# Designing a minibinder against a LytTR family regulator

The target is a LytTR family transcriptional regulator from Filimonas effusa, and the sequence used here may be just one domain of it.

Target sequence: MSCFIFNRNKLIRIPMKDIVLIKAAGPFTNIYTVNGEKYPTNLTLKEFEEILGDKEFCRVHRSSIIALPRIQSIEARVVDLGDRQVAVSRTYYPLLLSKIDKFFKVKTKKKKK

The starting design is a minibinder of 67 residues in three helices: DEEEVEEVIESASRLYMILQALKNGKVSKSTYEYLVSVFERYLRYLVEQGELSEKQFKVLMRKVREQ

Here is the predicted structure of the unmutated complex.
Amino acid sequence: MSCFIFNRNKLIRIPMKDIVLIKAAGPFTNIYTVNGEKYPTNLTLKEFEEILGDKEFCRVHRSSIIALPRIQSIEARVVDLGDRQVAVSRTYYPLLLSKIDKFFKVKTKKKKK
Amino acid sequence: DEEEVEEVIESASRLYMILQALKNGKVSKSTYEYLVSVFERYLRYLVEQGELSEKQFKVLMRKVREQ
Repeated sequence: MSCFIFNRNKLIRIPMKDIVLIKAAGPFTNIYTVNGEKYPTNLTLKEFEEILGDKEFCRVHRSSIIALPRIQSIEARVVDLGDRQVAVSRTYYPLLLSKIDKFFKVKTKKKKK
Repeated sequence: DEEEVEEVIESASRLYMILQALKNGKVSKSTYEYLVSVFERYLRYLVEQGELSEKQFKVLMRKVREQ
């Protein structure tokens, strides 16, 4: 499955499996991918929530959505995504913990990547 | 089939660029709306091919129509 976005004046396709982090940055919302690419978009985080759904993605901050499959560790409301760390707000932390329990339980039972 | 999908994505992308250039111009409202409908048909094709979800289609079209 892919996410289609408006990047500047172009429509582009990004595989959802490649998305690590979506972060609002002033007038733009940036998609960060596994290969270190950054794609500025004119979509809002709310619009990204609509597009991505909540099975493999979770809002963790007013300015951030993370991909659950990319979580390497969580400690003290900081998520390690590998090449970067993302703060989780107090408001979103209970939601994140709930989704992690559900996500890893399903993933461990299926034994798939 | 995959080449056709990529051609449609490229065509939709170019039309989006044109729409952005025209939204402040002197093109008639009816001509602009026609071009938006062509863009919508490209995206609908992608939905039919399983490349674009209905949710994504709605978000993208809302964005185009409100800008």

The site on the target combines strand residues, including F4, F6, K10, L11 and R13, with loop residues N9, N42 and L43 and a helix carrying E47, E50 and I51. All structures and outcomes described here come from computational prediction of the interface, and none is measured. Each candidate makes one or more swaps in the running best, initially the starting design, and is compared with it.

## 1. K63S

Binder K63, in helix 3, lies against target F6, N42 and L43, hydrogen bonds to the N42 backbone and forms a salt bridge with target E47. Introduced into this binder, K63S is a major setback for predicted binding.

The candidate has no reliable placement on the target, so its contacts are unknown. Serine is probably too short to span the surface that lysine covers. K63 stays.

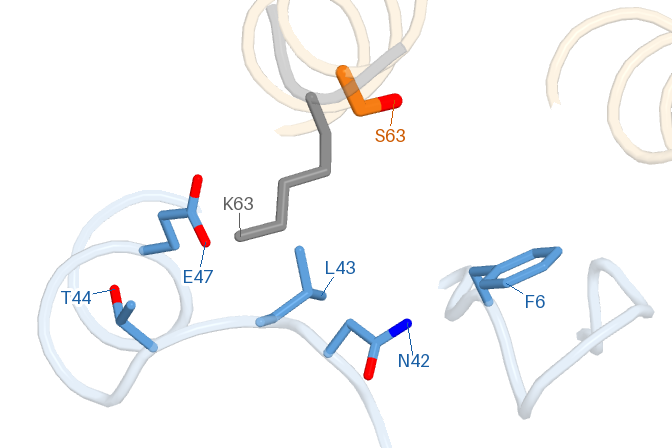
K63S is shown near target F6, N42, L43, T44 and E47, with the old side chain gray, the new one orange and target residues blue. Here and below, any dashes link polar atoms that lie close in one sampled model; the description keeps to bonds found in a majority of the models.

## 2. L52H

Binder L52 sits in the loop before helix 3 and rests on target F4. With L52H, the modeled complex seems more loosely bound.

Here too the binder's position is uncertain. A plausible reason is that histidine's polar, rigid ring suits this hydrophobic contact less well than leucine does. The swap is dropped.

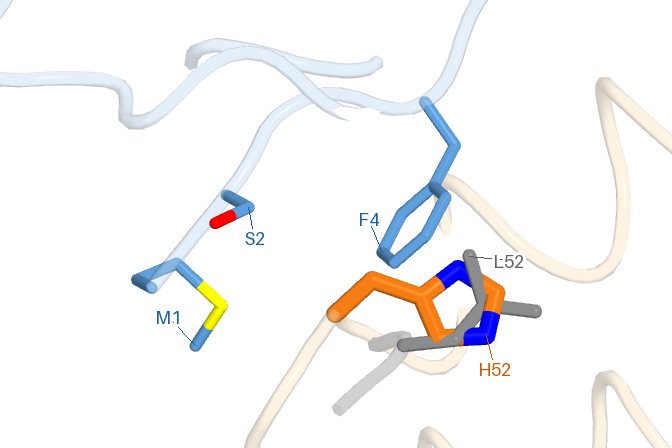
L52H is shown with target M1, S2 and F4.

## 3. E6Q

Binder E6, in helix 1, forms a salt bridge with target R13. After E6Q, the predicted interaction is essentially undisturbed.

Glutamine hydrogen bonds to the same arginine. A polar partner of similar length appears sufficient, even without the charge. The running best keeps E6.

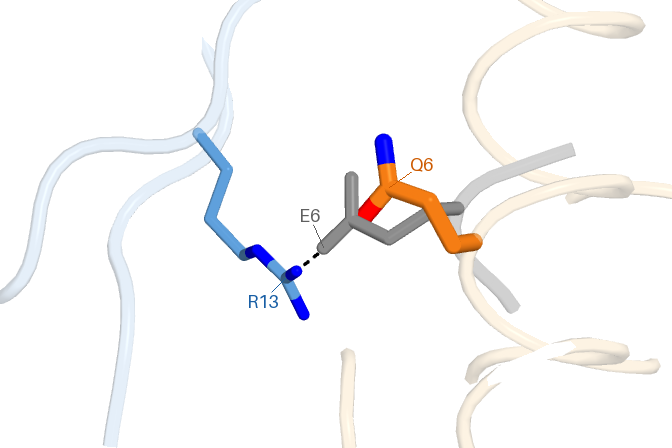
E6Q is shown beside target R13.

## 4. L52M

This candidate puts methionine in place of binder L52, the loop residue touching target F4. The modeled complex suggests that L52M, versus the running best, tightens binding to the target.

M52 touches the same ring and gains no new partner. Unlike histidine, methionine is both nonpolar and flexible, so it may settle against F4 more closely than leucine can. L52M is carried forward.

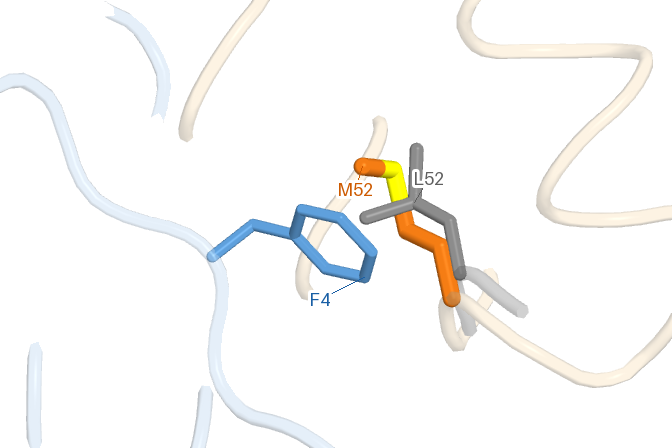
L52M is shown beside target F4.

## 5. L60Q

Binder L60, in helix 3, contacts both F4 and F6 of the target. With L60Q, the binder is expected to bind the target far less avidly.

No dependable arrangement of the complex emerges. Glutamine would bring an amide against the aromatic rings, where it probably gives up water without finding good hydrogen bonds in return. L60 stays.

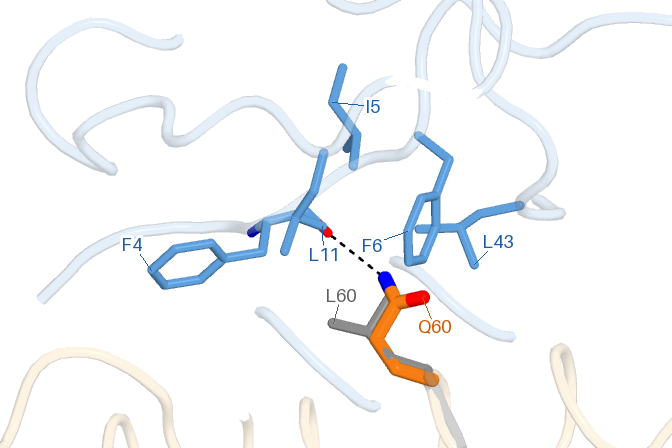
L60Q is shown among target F4, I5, F6, L11 and L43.

## 6. R62I+K63A

In helix 3, binder R62 pairs with target E50, while binder K63 reaches target F6, N42, L43 and E47. Introduced together, R62I+K63A is a severe setback for computed binding.

I62 makes no lasting contact and A63 touches only target F6, so the salt bridges to the target helix are gone. Binder V59 also leaves target E47 and E50. Binder Q56 loses its hydrogen bond to target S2 and leans on F4, while binder E51 gains a backbone bond to S2.

Helix 3 seems to lose much of its hold. The result with K63S makes the shortening of position 63 a suspect, but the share due to R62I is unknown. Neither swap is kept.

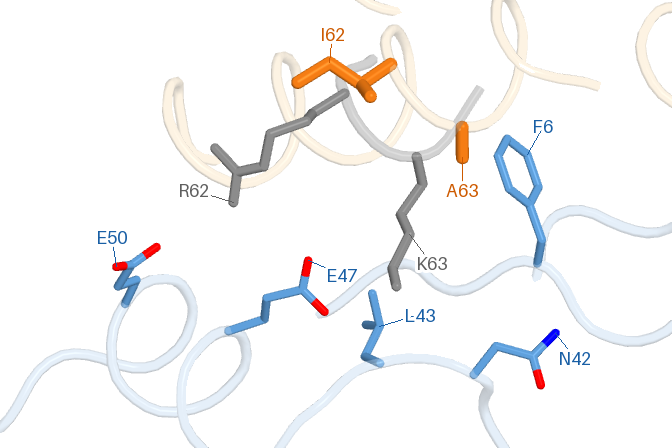
R62I+K63A is shown with target F6, N42, L43, E47 and E50.

## 7. E7A+L43F

Binder E7, in helix 1, has no regular contact with the target, and binder L43, in helix 2, only grazes target L11. With E7A+L43F, the predicted complex seems less tightly bound.

A7 stays clear of the target, while F43 meets target F6 and L11. Binder K63 loses touch with F6, and binder R62 gains a salt bridge with target E47. The new ring may disturb the existing fit around F6, although this candidate cannot separate the two swaps. Both are dropped.

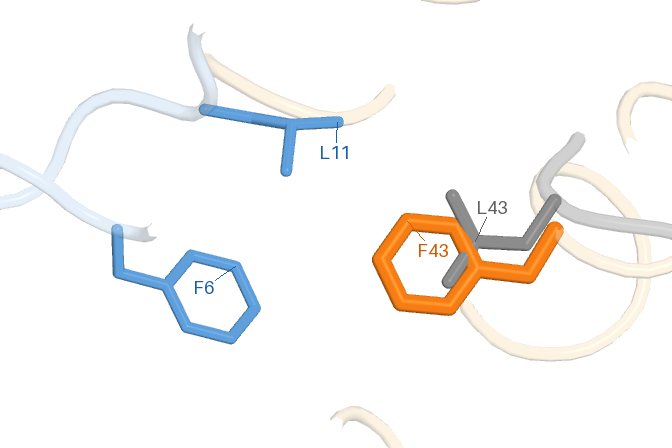
L43F is shown with target F6 and L11.

## 8. V59A

Binder V59, in helix 3, sits against E47, E50 and I51 on the target helix. Due to V59A, the modeled interaction is undermined.

Alanine reaches only I51. Binder E51 picks up a contact with target F4, but the candidate still falls behind, probably because valine's branches fill space between the helices that a lone methyl group leaves open. V59 stays.

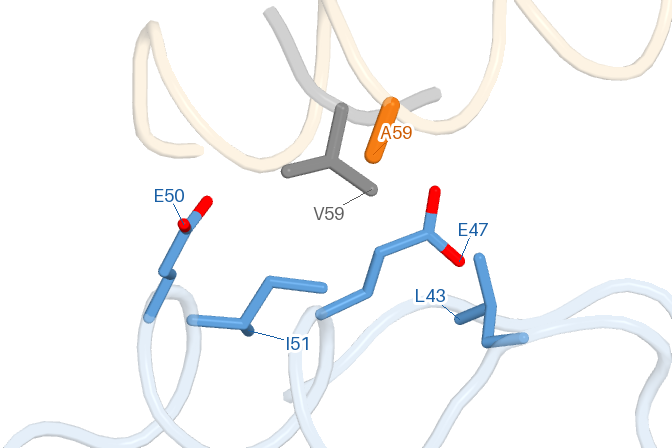
V59A is shown with target L43, E47, E50 and I51.

## 9. K55R

Binder K55, in helix 3, just brushes target E50. The modeled complex suggests that K55R, versus the running best, does not appreciably change binding.

Arginine lies against E50 without forming a salt bridge, and elsewhere binder M17 gains a backbone hydrogen bond with target N9. Exchanging one long, positive side chain for another seems to matter little at this edge of the site. K55 is retained.

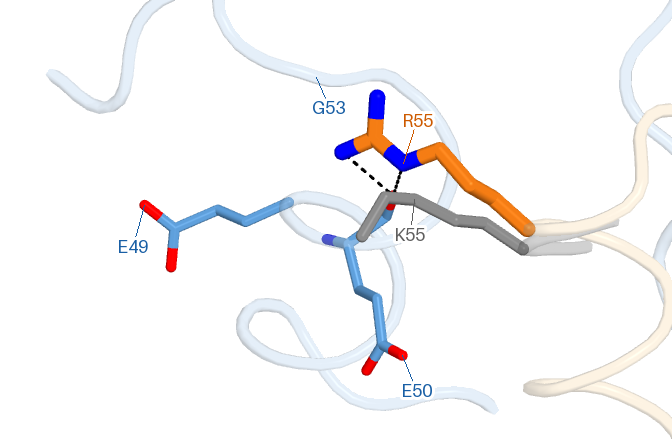
K55R is shown near target E49, E50 and G53.

## 10. K63H

Histidine now replaces binder K63, which touches target F6, N42 and L43 and bonds to target E47 and the N42 backbone. With K63H, the binder is predicted to bind the target much as before.

H63 keeps the contacts with F6, N42 and L43 but makes neither the salt bridge nor the hydrogen bond. Set beside the serine and alanine candidates, this suggests that covering the patch matters more than carrying a charge. The running best keeps K63.

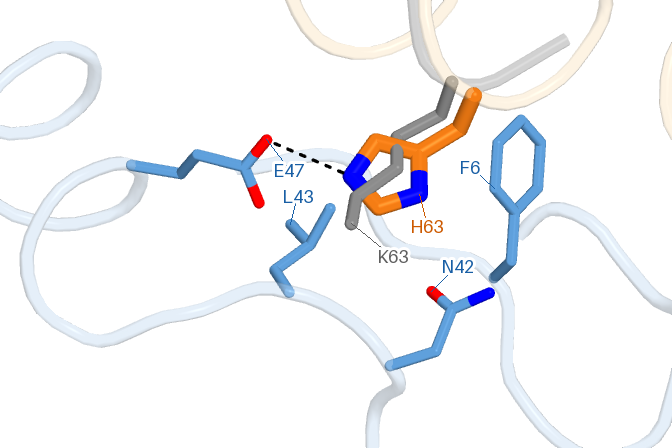
K63H is shown with target F6, N42, L43 and E47.

## 11. M17E

Binder M17, in helix 1, rests against target K10. Introduced into this binder, M17E is an improvement for predicted binding.

The backbone of E17 hydrogen bonds to that of target N9. This hardly explains the gain, since the same bond appears in the neutral K55R candidate. A negative charge may simply suit the neighborhood of K10, though no salt bridge is seen. M17E joins L52M in the running best.

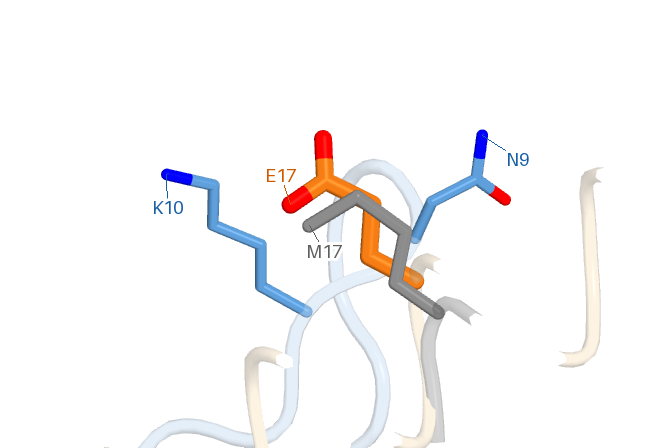
M17E is shown with target N9 and K10.

## 12. Q56N+F57L

Binder Q56, in helix 3, hydrogen bonds to the backbone of target S2 and F4 and touches target I51. Its neighbor F57 has no consistent target contact. With Q56N+F57L, the computed complex seems more tightly bound.

N56 gives up the bond to S2, keeps the F4 bond and the I51 contact, and now nestles against F4 as well. L57 remains off the interface. Binder E51 also comes to touch target F4, while binder E17 loses its backbone bond to target N9.

The shorter amide may let the binder sit closer to F4, or L57 may adjust how the binder's helices fit together. Neither swap is tested alone, and both are carried forward.

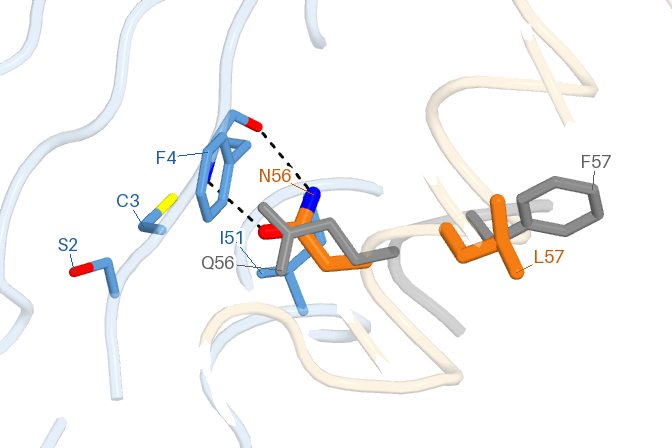
Q56N+F57L is shown with target S2, C3, F4 and I51.

## 13. V38E+E66R

Neither binder V38, in helix 2, nor binder E66, at the end of helix 3, stays in contact with the target. Due to V38E+E66R, the predicted interaction is badly undermined.

The binder can no longer be placed with confidence, and the old contacts offer no explanation. The altered charges might disturb the binder's own fold or its attraction to the target. Both swaps are dropped.

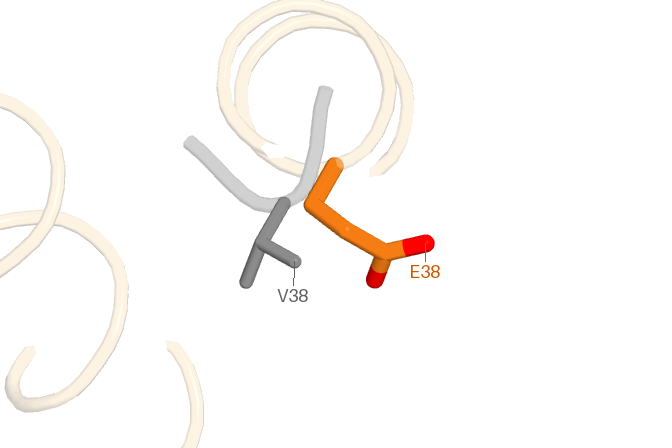
V38E is shown with no target residue close enough to be drawn.

## 14. L43F

This time binder L43, which makes only glancing contact with target L11, is swapped on its own. The modeled complex suggests that L43F, versus the running best, greatly loosens binding.

F43 does no more than graze L11 either. Meanwhile binder S13 stops resting against target L11, and binder E51 loses contact with target F4. The larger ring probably nudges neighboring residues out of position. L43 stays.

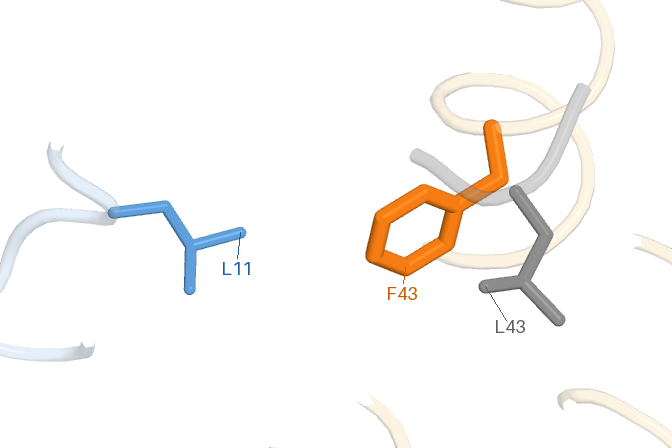
L43F is shown near target L11, with the old binder laid onto the new pose.

## 15. E33L

Binder E33, in helix 2, has no persistent contact with the target. With E33L, the binder is expected to bind just about as before.

L33 makes no lasting contact either, so the interface appears indifferent to this loss of charge. The running best keeps E33.

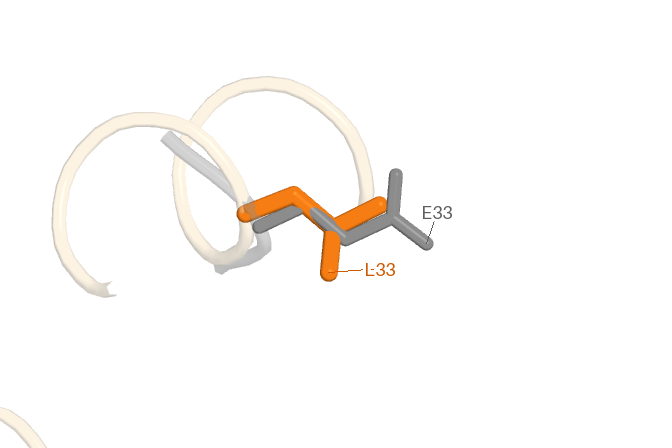
E33L is shown with no target residue near enough to be drawn.

## 16. Q20K+L43F

Binder Q20, in helix 1, lies against target N9, and binder L43 lightly touches target L11. Introduced into this binder, Q20K+L43F is a large setback for predicted binding.

K20 hydrogen bonds to target N9, and F43 contacts target F6 and L11. However, binder S13 again stops resting against L11, and binder Y16 loses target K10. L43F alone causes a similarly large predicted drop, so it could account for this one, and the effect of Q20K remains unknown. Neither is kept.

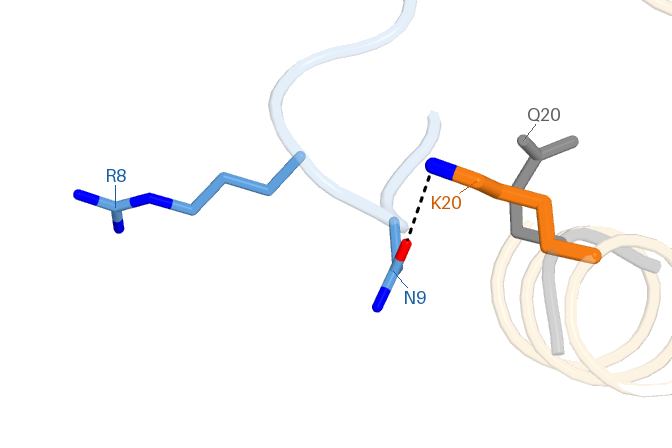
Q20K is shown with target R8 and N9.

## The resulting design

The best design overall is candidate 12, which carries M17E+L52M+Q56N+F57L. Its modeled interface is confident, and it is predicted to bind far better than the starting design.

Final sequence: DEEEVEEVIESASRLYEILQALKNGKVSKSTYEYLVSVFERYLRYLVEQGEMSEKNLKVLMRKVREQ

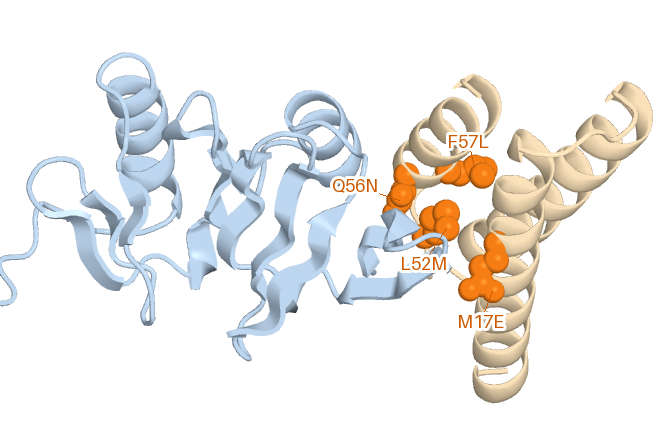
The whole final complex is shown with the target pale blue, the binder pale orange and the side chains that differ from the start as orange spheres.

## What this target wants from a binder

The predictions favor close, nonpolar cover over target F4 and F6. Binder I9, L46 and M52 meet F4, binder Y16, F39 and V64 meet F6, and binder L60 spans both. Methionine is the preferred residue tried at binder position 52, while histidine there and glutamine at 60 are disfavored. A side-chain amide at binder position 56 bonds to the target's F4 backbone, with asparagine favored in combination with L57.

Along the target helix and the adjoining loop, the models favor side chains large enough to fill the space: valine over alanine at binder position 59, and lysine or histidine over a small residue at 63. Individual salt bridges can be dispensable, as E6Q and K63H show, although the one between binder R62 and target E50 is never removed in isolation.

On helix 1, binder S13 bonds to the backbone of target L11, and glutamate is favored over methionine at binder position 17, beside target N9 and K10. The predictions argue against phenylalanine at binder position 43, even when it adds contacts. They also call for care away from the interface, where E33L is tolerated but V38E+E66R is strongly disfavored.